Side-chain changes in a minibinder against YneP

A tyrosine on a helix, next to a strand open to backbone pairing, marked this site on the putative acyl-CoA thioesterase YneP from Bacteroidota. Every structure and binding effect described here was computed rather than measured.

Target sequence: MFQSEVQVRVRYSETDQMGYVYYGNFAAYYEVARTETFRNLGINYKELEKAGVMMPVLELRCKYIRPARYDDLLTVKVLVPNKPHGTRIKFEYEVFNEAKELLNIGETTLVFVDMRSGKPTAIPESLVSLLEGYY

Starting binder, 93 residues: GRPRRLRALEMRMNDEGNDINITLTFLDLDTGEEYDMYIRVHFLSDDESDEEALADIYIEFDGRTYYARVTNAEAKRFLKRNHGAFDVYFYYR

Structure prediction before any mutation:
């Protein structure tokens, strides 16, 4: 299966008065991780959007296991466990702190949408080809 | 009354059509009971980029229902701020 990871430093503005990351900010960490994943595969997320393909999030699930804190250096692992097909791609995420404790598990389902029609469109062939060798 | 000590266990969100639906599951640290909070933001206009168009916010939590009609700009700020801040007084430690 395809896997990737990135590191994200927790900023003060992302935390509450006790220094814990607001639960909603994990969605932003997932987005950073999948954007970097696409870049590492040779797909520029912004260039897809300029070409008229959007990737809205249809579904997000997040499970909170341990808090993340201000100034933690998080490792966000991105997984694509099943080869994507059709118009959707599902990402899974695992978030670890520097002590390698699991903090958070997430899932996002994204759909490729033609911006002009507003309708789902097929996953770009270039993306399918890049992922092929991981299954 | 007194604030509950709640810990977020799970969040689910879907974004389809004119609706954003969020379910948050909390653990009450004093009783061990789990509670769901349901949030629906319904955009009345198909043009969500129109900041002056209207949206409805519905919240169900602990047997209570809350409702507000707001602008799209206010709904978007609510979604960003309240996803990241949960002021039902987490005493998470």
């Amino acid at each position: 299966m395809f896997q990737s990871e990135v590191q994200v430093r927790v900023r003060y503005s992302e935390t509450d008065q006790m220094g814990y990351v607001y639960y909603g900010n994990f969605a932003a960490y997932y987005e950073v991780a999948r954007t970097e994943t696409f870049r590492n595969l040779g797909i520029n997320y912004k260039e897809l959007e300029k070409a008229g393909v959007m990737m809205p999030v249809l579904e997000l699930r997040c499970k909170y296991i341990r808090p993340a804190r201000y100034d933690d250096l998080l490792t966000v692992k991105v997984l694509v466990p099943n080869k994507p097909h059709g118009t959707r791609i599902k990402f899974e995420y695992e978030v670890f702190n520097e002590a390698k404790e699991l903090l958070n598990i997430g899932e996002t389902t994204l759909v490729f949408v033609d911006m002009r029609s507003g309708k789902p469109t097929a996953i770009p062939e270039s993306l399918v080809s890049l992922l092929e060798g991981y299954y | 009354g007194r604030p509950r000590r709640l810990r977020a266990l799970e969040m689910r969100m879907n974004d389809e059509g004119n609706d954003i639906n969020i379910t948050l599951t909390f653990l009450d640290l004093d009783t061990g009971e789990e509670y769901d909070m349901y949030i629906r933001v319904h955009f009345l206009s198909d043009d969500e980029s129109d900041e002056e168009a209207l949206a409805d916010i519905y919240i169900e939590f602990d047997g209570r229902t809350y409702y507000a009609r707001v602008t799209n700009a206010e709904a978007k700020r609510f979604l960003k701020r309240n996803h990241g801040a949960f002021d039902v007084y987490f005493y998470y430690r």

The binder's first strand paired with the target at Leu58, Leu60, Cys62 and Tyr64, while binder Met11, Leu24 and Phe90 gathered around the helix tyrosine, target Tyr23. Each trial changed the template, meaning the best binder so far, and was compared with it.

Trial 1 combined Leu9Tyr and Arg12Glu. Leu9 had a backbone hydrogen bond to target Tyr64, and Arg12 lay against the like-charged target Arg61. From what the model said, the pair likely diminished binding. No reliable placement of the binder emerged, so contacts could not explain why.

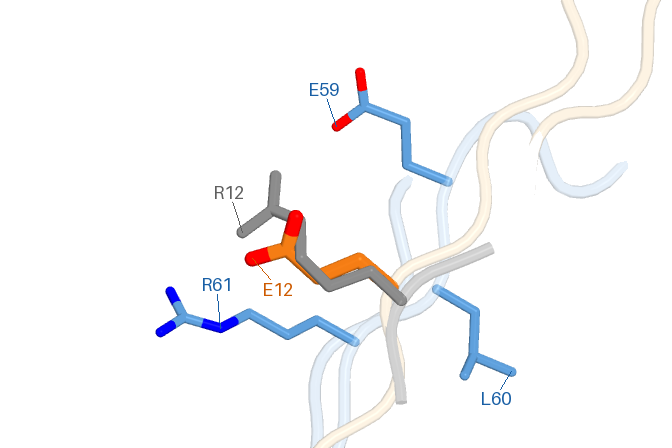
Arg12Glu near target Glu59, Leu60 and Arg61, with the old side chain gray, the new one orange and target residues blue. Only one of the repeated predictions is pictured each time, with dashes for its possible hydrogen bonds; the text follows the consensus of the predictions, so the two can differ.

Trial 2 made Met11Ile, where methionine touched target Tyr23, Leu60, Cys62 and Tyr64. The variant was computed to bind about as favorably as the template. Isoleucine kept only the Tyr64 packing and a backbone bond to Cys62, suggesting that methionine's longer reach added little.

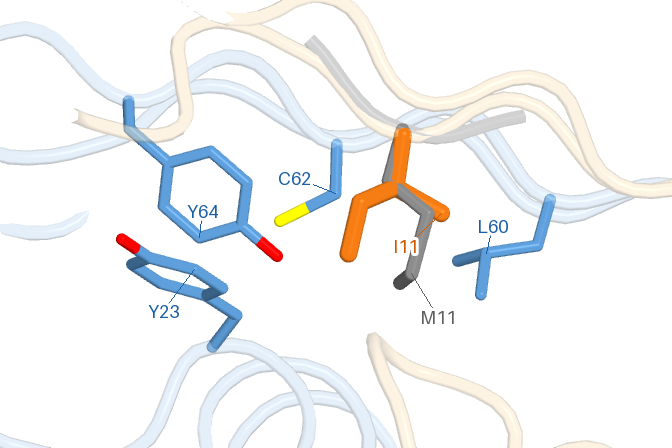
Met11Ile among target Tyr23, Leu60, Cys62 and Tyr64.

Trial 3 tested Arg12Thr, beside target Arg61. Predicted engagement with the target was preserved. Threonine still touched Arg61, but the binder shifted and its Glu10 left target Lys63, perhaps offsetting any relief from charge repulsion.

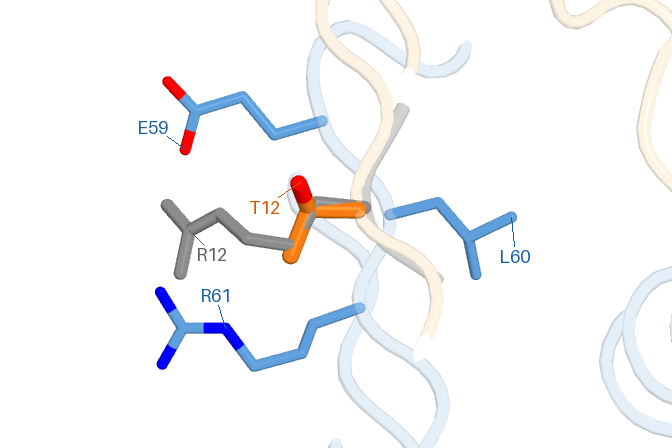
Arg12Thr beside target Glu59, Leu60 and Arg61.

Trial 4 paired Arg12Gln, again at target Arg61, with Ala85Met, at a loop residue that grazed target Tyr23. The complex was expected to form about as readily. In a shifted pose, glutamine rested on Arg61 and methionine on Tyr23, with no evident net benefit.

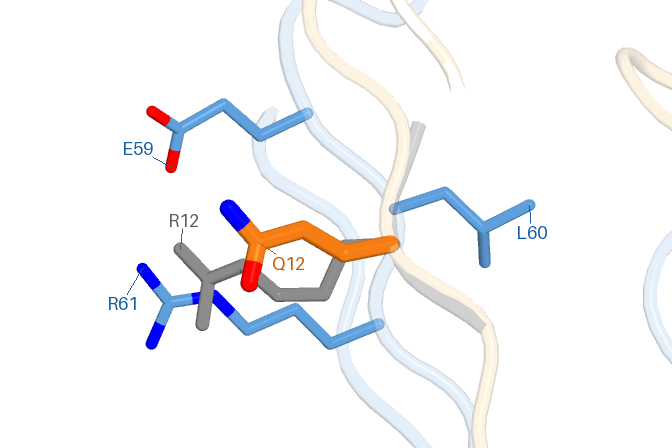
Arg12Gln beside target Glu59, Leu60 and Arg61.

Trial 5 made Met13Val and Gly84Trp. Met13 had packing and a backbone bond with target Leu60, while Gly84 brushed target Tyr23. The modelled binder held the target about as firmly. It shifted, with valine keeping both Leu60 contacts and tryptophan leaning on Tyr23, so extra bulk there again brought no net gain.

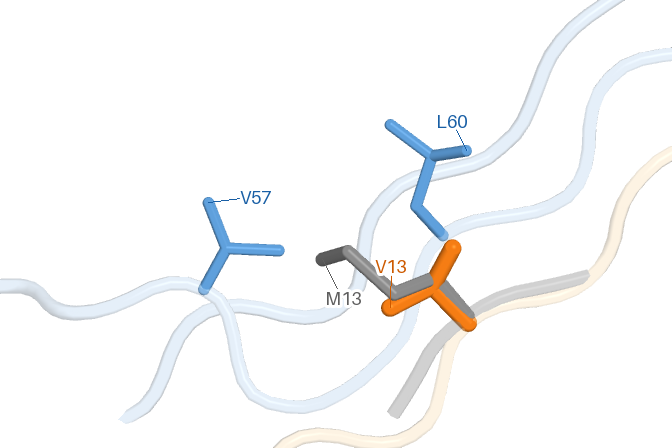
Met13Val next to target Val57 and Leu60.

Trial 6 combined Glu10Asn and Asn14Asp. Glu10 formed a salt bridge with target Arg61 and touched Lys63, while Asn14 skimmed target Leu58 and Glu59. According to the model, binding likely fell sharply. No dependable pose resulted, but losing a salt bridge and placing an acid near Glu59 could both have hurt.

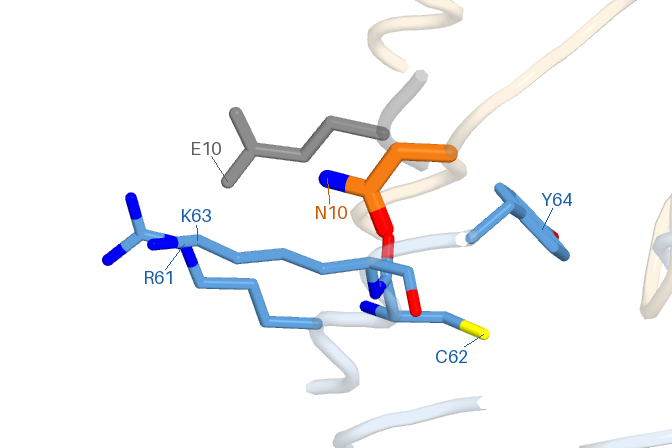
Glu10Asn, overlaid on the earlier pose, with target Arg61 through Tyr64.

Trial 7 made Asp15Arg, at a residue bonded through its backbone to target Leu58. The variant was predicted to bind more favorably and replaced the starting design as the template. The pose shifted, and arginine kept the bond while adding packing against Leu58, plausibly through its long hydrocarbon stem.

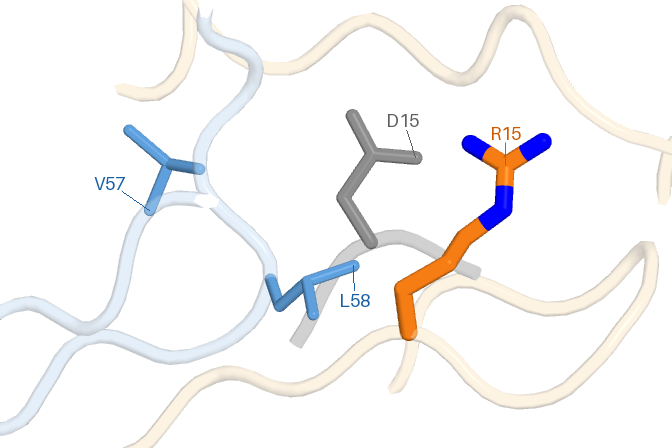
Asp15Arg beside target Val57 and Leu58.

Trial 8 tested Ala85Leu, where alanine now had no lasting target contact. Predicted engagement was enhanced, and the change was kept. Leucine made no consistent contact either, leaving the gain unexplained.

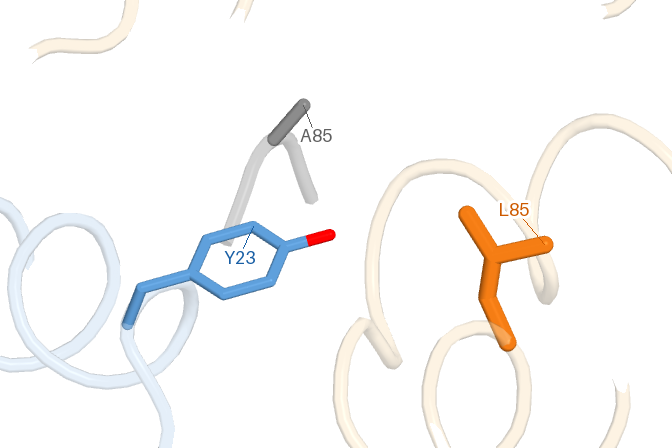
Ala85Leu near target Tyr23, with the old binder overlaid on the new pose.

Trial 9 made Arg7Ile, where arginine grazed target Pro67. The complex was predicted to form less readily. Isoleucine reached target Tyr20, but binder Met11 lost its packing on target Tyr64, apparently a poor exchange.

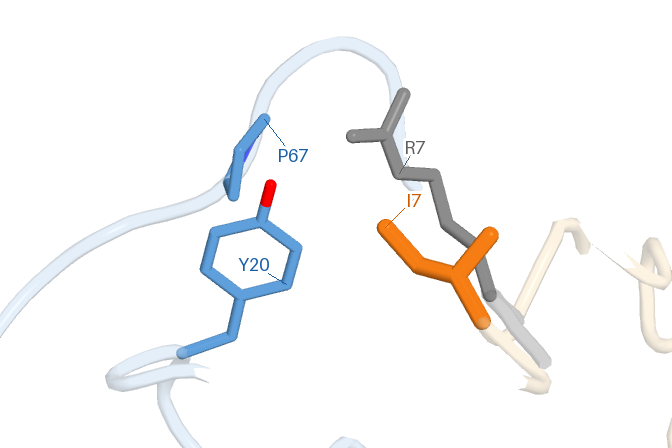
Arg7Ile with target Tyr20 and Pro67.

Trial 10 made Phe26Leu in the second strand, where the template's ring rested on target Tyr23. The modelled binder held the target far less firmly. The pose moved and leucine lost the contact, suggesting that it lacked the reach or flat face needed to meet the tyrosine.

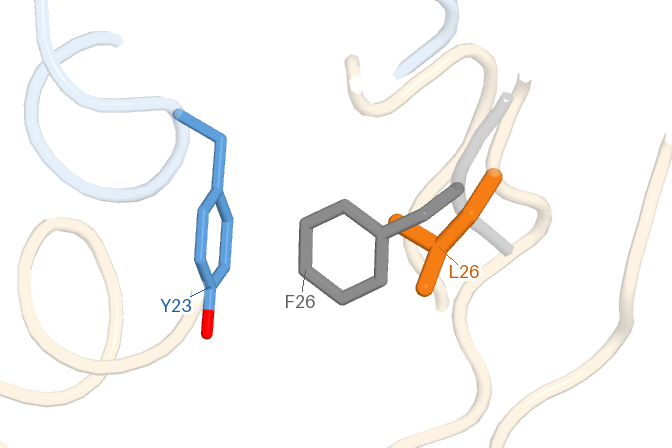
Phe26Leu near target Tyr23.

Trial 11 combined Asn14Arg and Phe86Ala. Asn14 lightly touched target Leu58 and Glu59, and Phe86 had no regular partner. The model indicated that binding was likely enhanced, and both changes joined the template. Arg14 formed a salt bridge with Glu59, and Ala86 grazed target Glu31. Binder Asp87 also gained a salt bridge to target Arg34 and a backbone bond to target Val57. Charge pairing on the strand, a better-seated loop, or both may have helped.

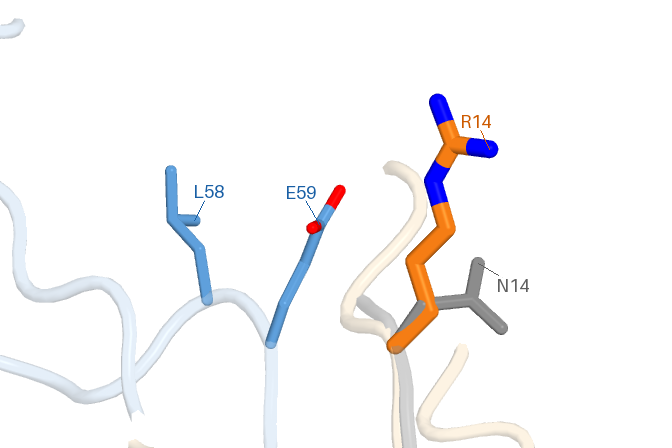
Asn14Arg beside target Leu58 and Glu59.

Trial 12 made Leu9Lys, Phe26Tyr and Arg93His. Leu9 paired with target Tyr64, Phe26 lay on target Tyr23, and Arg93 skimmed target Met115 and Arg116. In simulations, the variant was predicted to bind far less favorably. Lys9 kept the backbone bond, but Tyr26 scarcely reached Tyr23, His93 had no stable contact, and binder Tyr92 left target Gly118. The added hydroxyl may have spoiled the ring packing, though it was not tested alone.

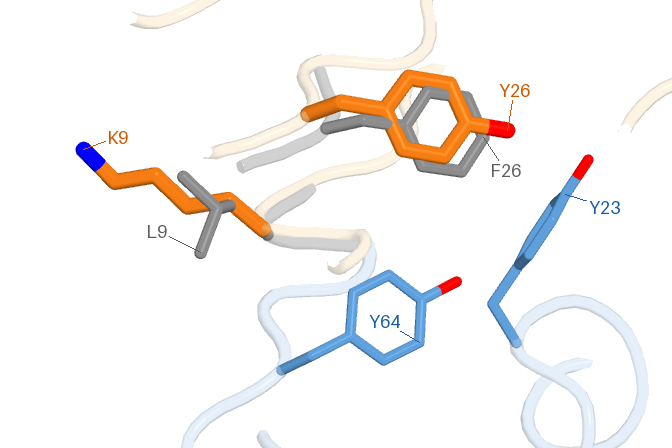
Leu9Lys and Phe26Tyr with target Tyr23 and Tyr64.

Trial 13 combined Asp50Asn, His83Phe and Ala86Ser. Asp50 had no lasting contact, His83 on the binder's helix lay against target Tyr23, and Ala86 brushed target Glu31. Engagement was predicted to improve, and all three were carried forward. Their contacts stayed much the same, while binder Met11 left Tyr23. The more hydrophobic phenylalanine may have suited that tyrosine, but no change could be credited individually.

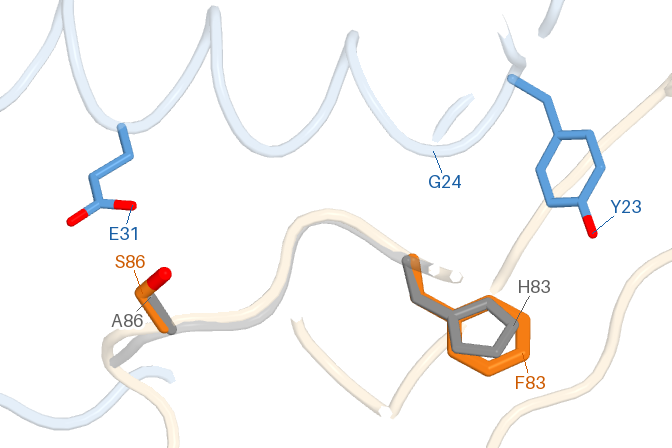
His83Phe and Ala86Ser with target Tyr23, Gly24 and Glu31.

Trial 14 made Leu9Lys, Phe90Pro and Tyr92Pro. Leu9 paired with target Tyr64, Phe90 by now sat among target Met54, Pro56, Leu58, Val111 and Val113, and Tyr92 covered target Gly118. The complex was expected to form less readily. Lys9 kept its bond, but Pro90 left the hydrophobic patch, Pro92 only grazed Gly118, and binder Arg93 lost a backbone bond to target Met115. New packing by binder Val88 and Tyr91 apparently could not compensate.

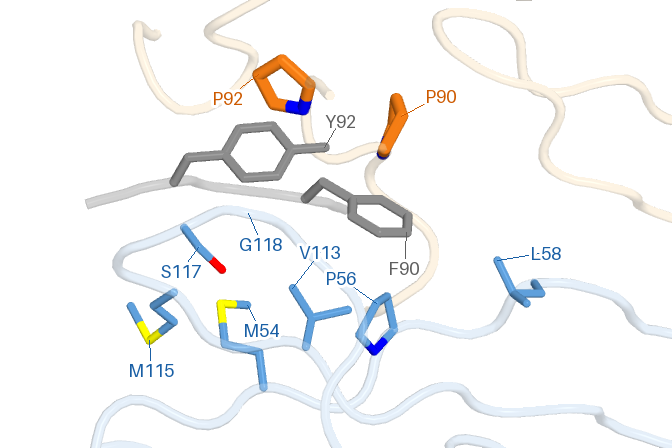
Phe90Pro and Tyr92Pro with target residues including Met54, Pro56, Leu58, Val113 and Gly118.

Trial 15 tested Arg15Met, where arginine had packing and a backbone bond with target Leu58. The computed grip on the target was less firm. Methionine kept both contacts, while others rearranged, including the loss of binder Phe90's packing on target Pro56. With aspartate also ranked below arginine, positive charge may have mattered here as well as length.

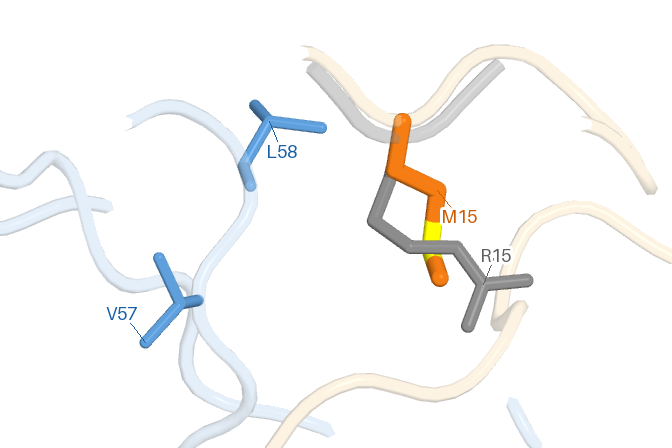
Arg15Met beside target Val57 and Leu58.

Trial 16 combined Leu9Val, Asn82Val and Phe83Asn. Leu9 paired with target Tyr64, Asn82 skimmed target Tyr23 and Gly24, and Phe83 rested on Tyr23. By the model's account, binding was likely much diminished. In a shifted pose, Val9 kept its bond, Val82 had no firm contact, and Asn83 traded ring packing for a backbone bond to Gly24. Binder Phe26 also left Tyr23, and binder Ala8 and Met11 left Tyr64, so looser packing around both tyrosines probably contributed.

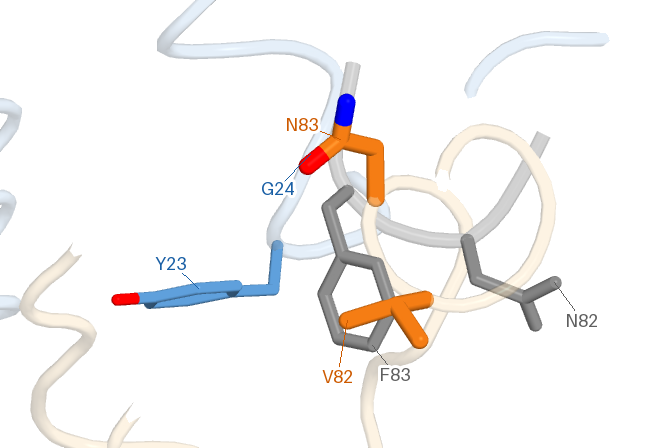
Phe83Asn and Asn82Val near target Tyr23 and Gly24.

Trial 17 made Glu10Arg and Tyr91Met. Glu10 bridged to target Arg61 and touched Lys63, while Tyr91 lay on target Met54 and Met115. The variant was computed to bind far less favorably. Arg10 kept only Lys63, Met91 lost both partners, and binder Phe90 slipped off target Leu58 and Val111. The reversed charge and the loosened tail were both plausible causes.

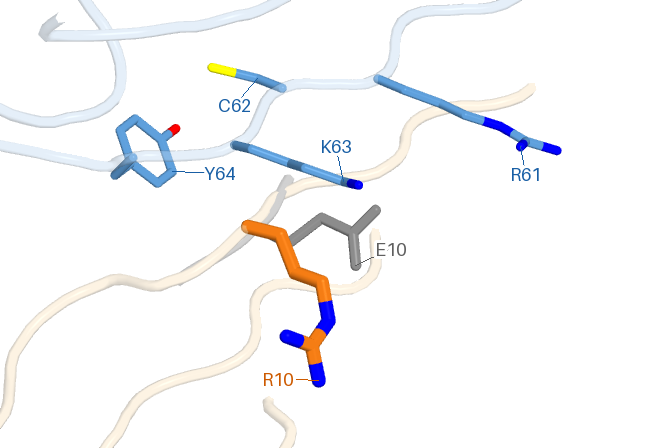
Glu10Arg alongside target Arg61 through Tyr64.

Trial 18 paired Leu85Val with Asp87Trp. Leu85 grazed target Ala27 and Leu60. Asp87 lay against the like-charged target Glu31, with a salt bridge to target Arg34 and a backbone bond to target Val57. Predicted engagement was severely impaired. Val85 had no lasting contact and Trp87 merely brushed target Pro56. Losing the aspartate's polar anchors seemed a likely cause, although shortening residue 85 may also have counted.

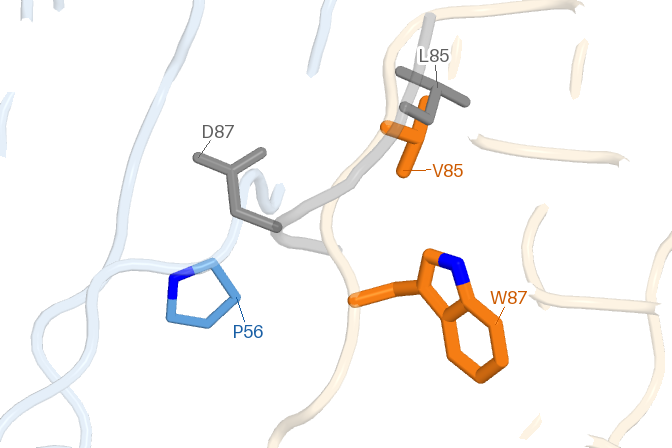
Asp87Trp and Leu85Val near target Pro56, with the old binder overlaid on the new pose.

Trial 19 made Tyr91Ile, at the ring lying on target Met54 and Met115. The complex was predicted to form less readily. Isoleucine touched target Gly118 instead, while binder Phe90 left target Val111 and binder Arg93 lost its bond to Met115. The tyrosine probably helped seat its neighbors.

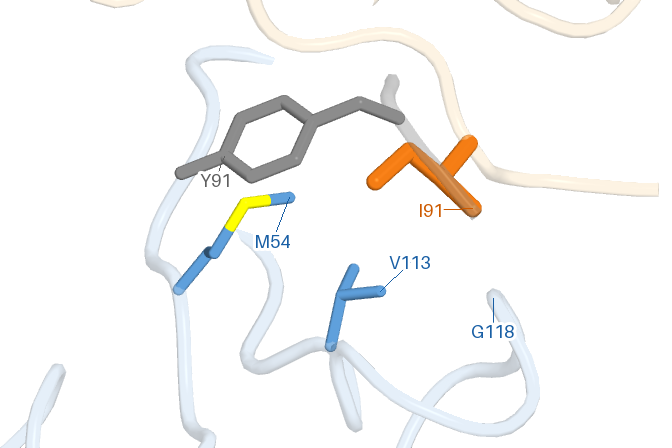
Tyr91Ile with target Met54, Val113 and Gly118.

The best design overall was the template from trial 13, differing from the start by Asn14Arg, Asp15Arg, Asp50Asn, His83Phe, Ala85Leu and Phe86Ser. It was predicted to bind far better than the start, with a confidently modelled interface.

Final sequence: GRPRRLRALEMRMRREGNDINITLTFLDLDTGEEYDMYIRVHFLSDDESNEEALADIYIEFDGRTYYARVTNAEAKRFLKRNFGLSDVYFYYR

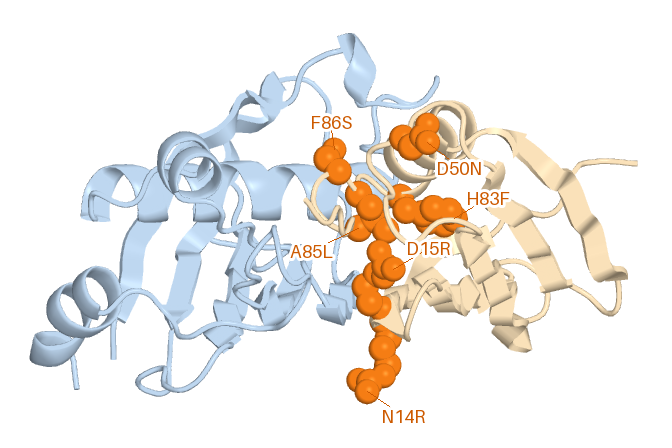
The final complex, with the target pale blue, the binder pale orange and side chains that differ from the start as orange spheres.

The predictions favored a binder strand paired with target Leu58 through Tyr64, carrying an acid at position 10 for target Arg61, arginine at 14 for target Glu59, and arginine at 15 against Leu58. Binder positions 11 to 13 tolerated several substitutions. Around target Tyr23, the preferred designs had phenylalanine at 26 and 83. In the binder's closing loop, they had leucine at 85, aspartate at 87 for target Arg34, and aromatic rings at 90 and 91 for the hydrophobic surface around target Met54. The predictions disfavored removing those rings, breaking the salt bridges, isoleucine at 7 and prolines in the tail. Single changes supported the preferences at 7, 15, 26, 85 and 91, while the rest were inferred from combined changes.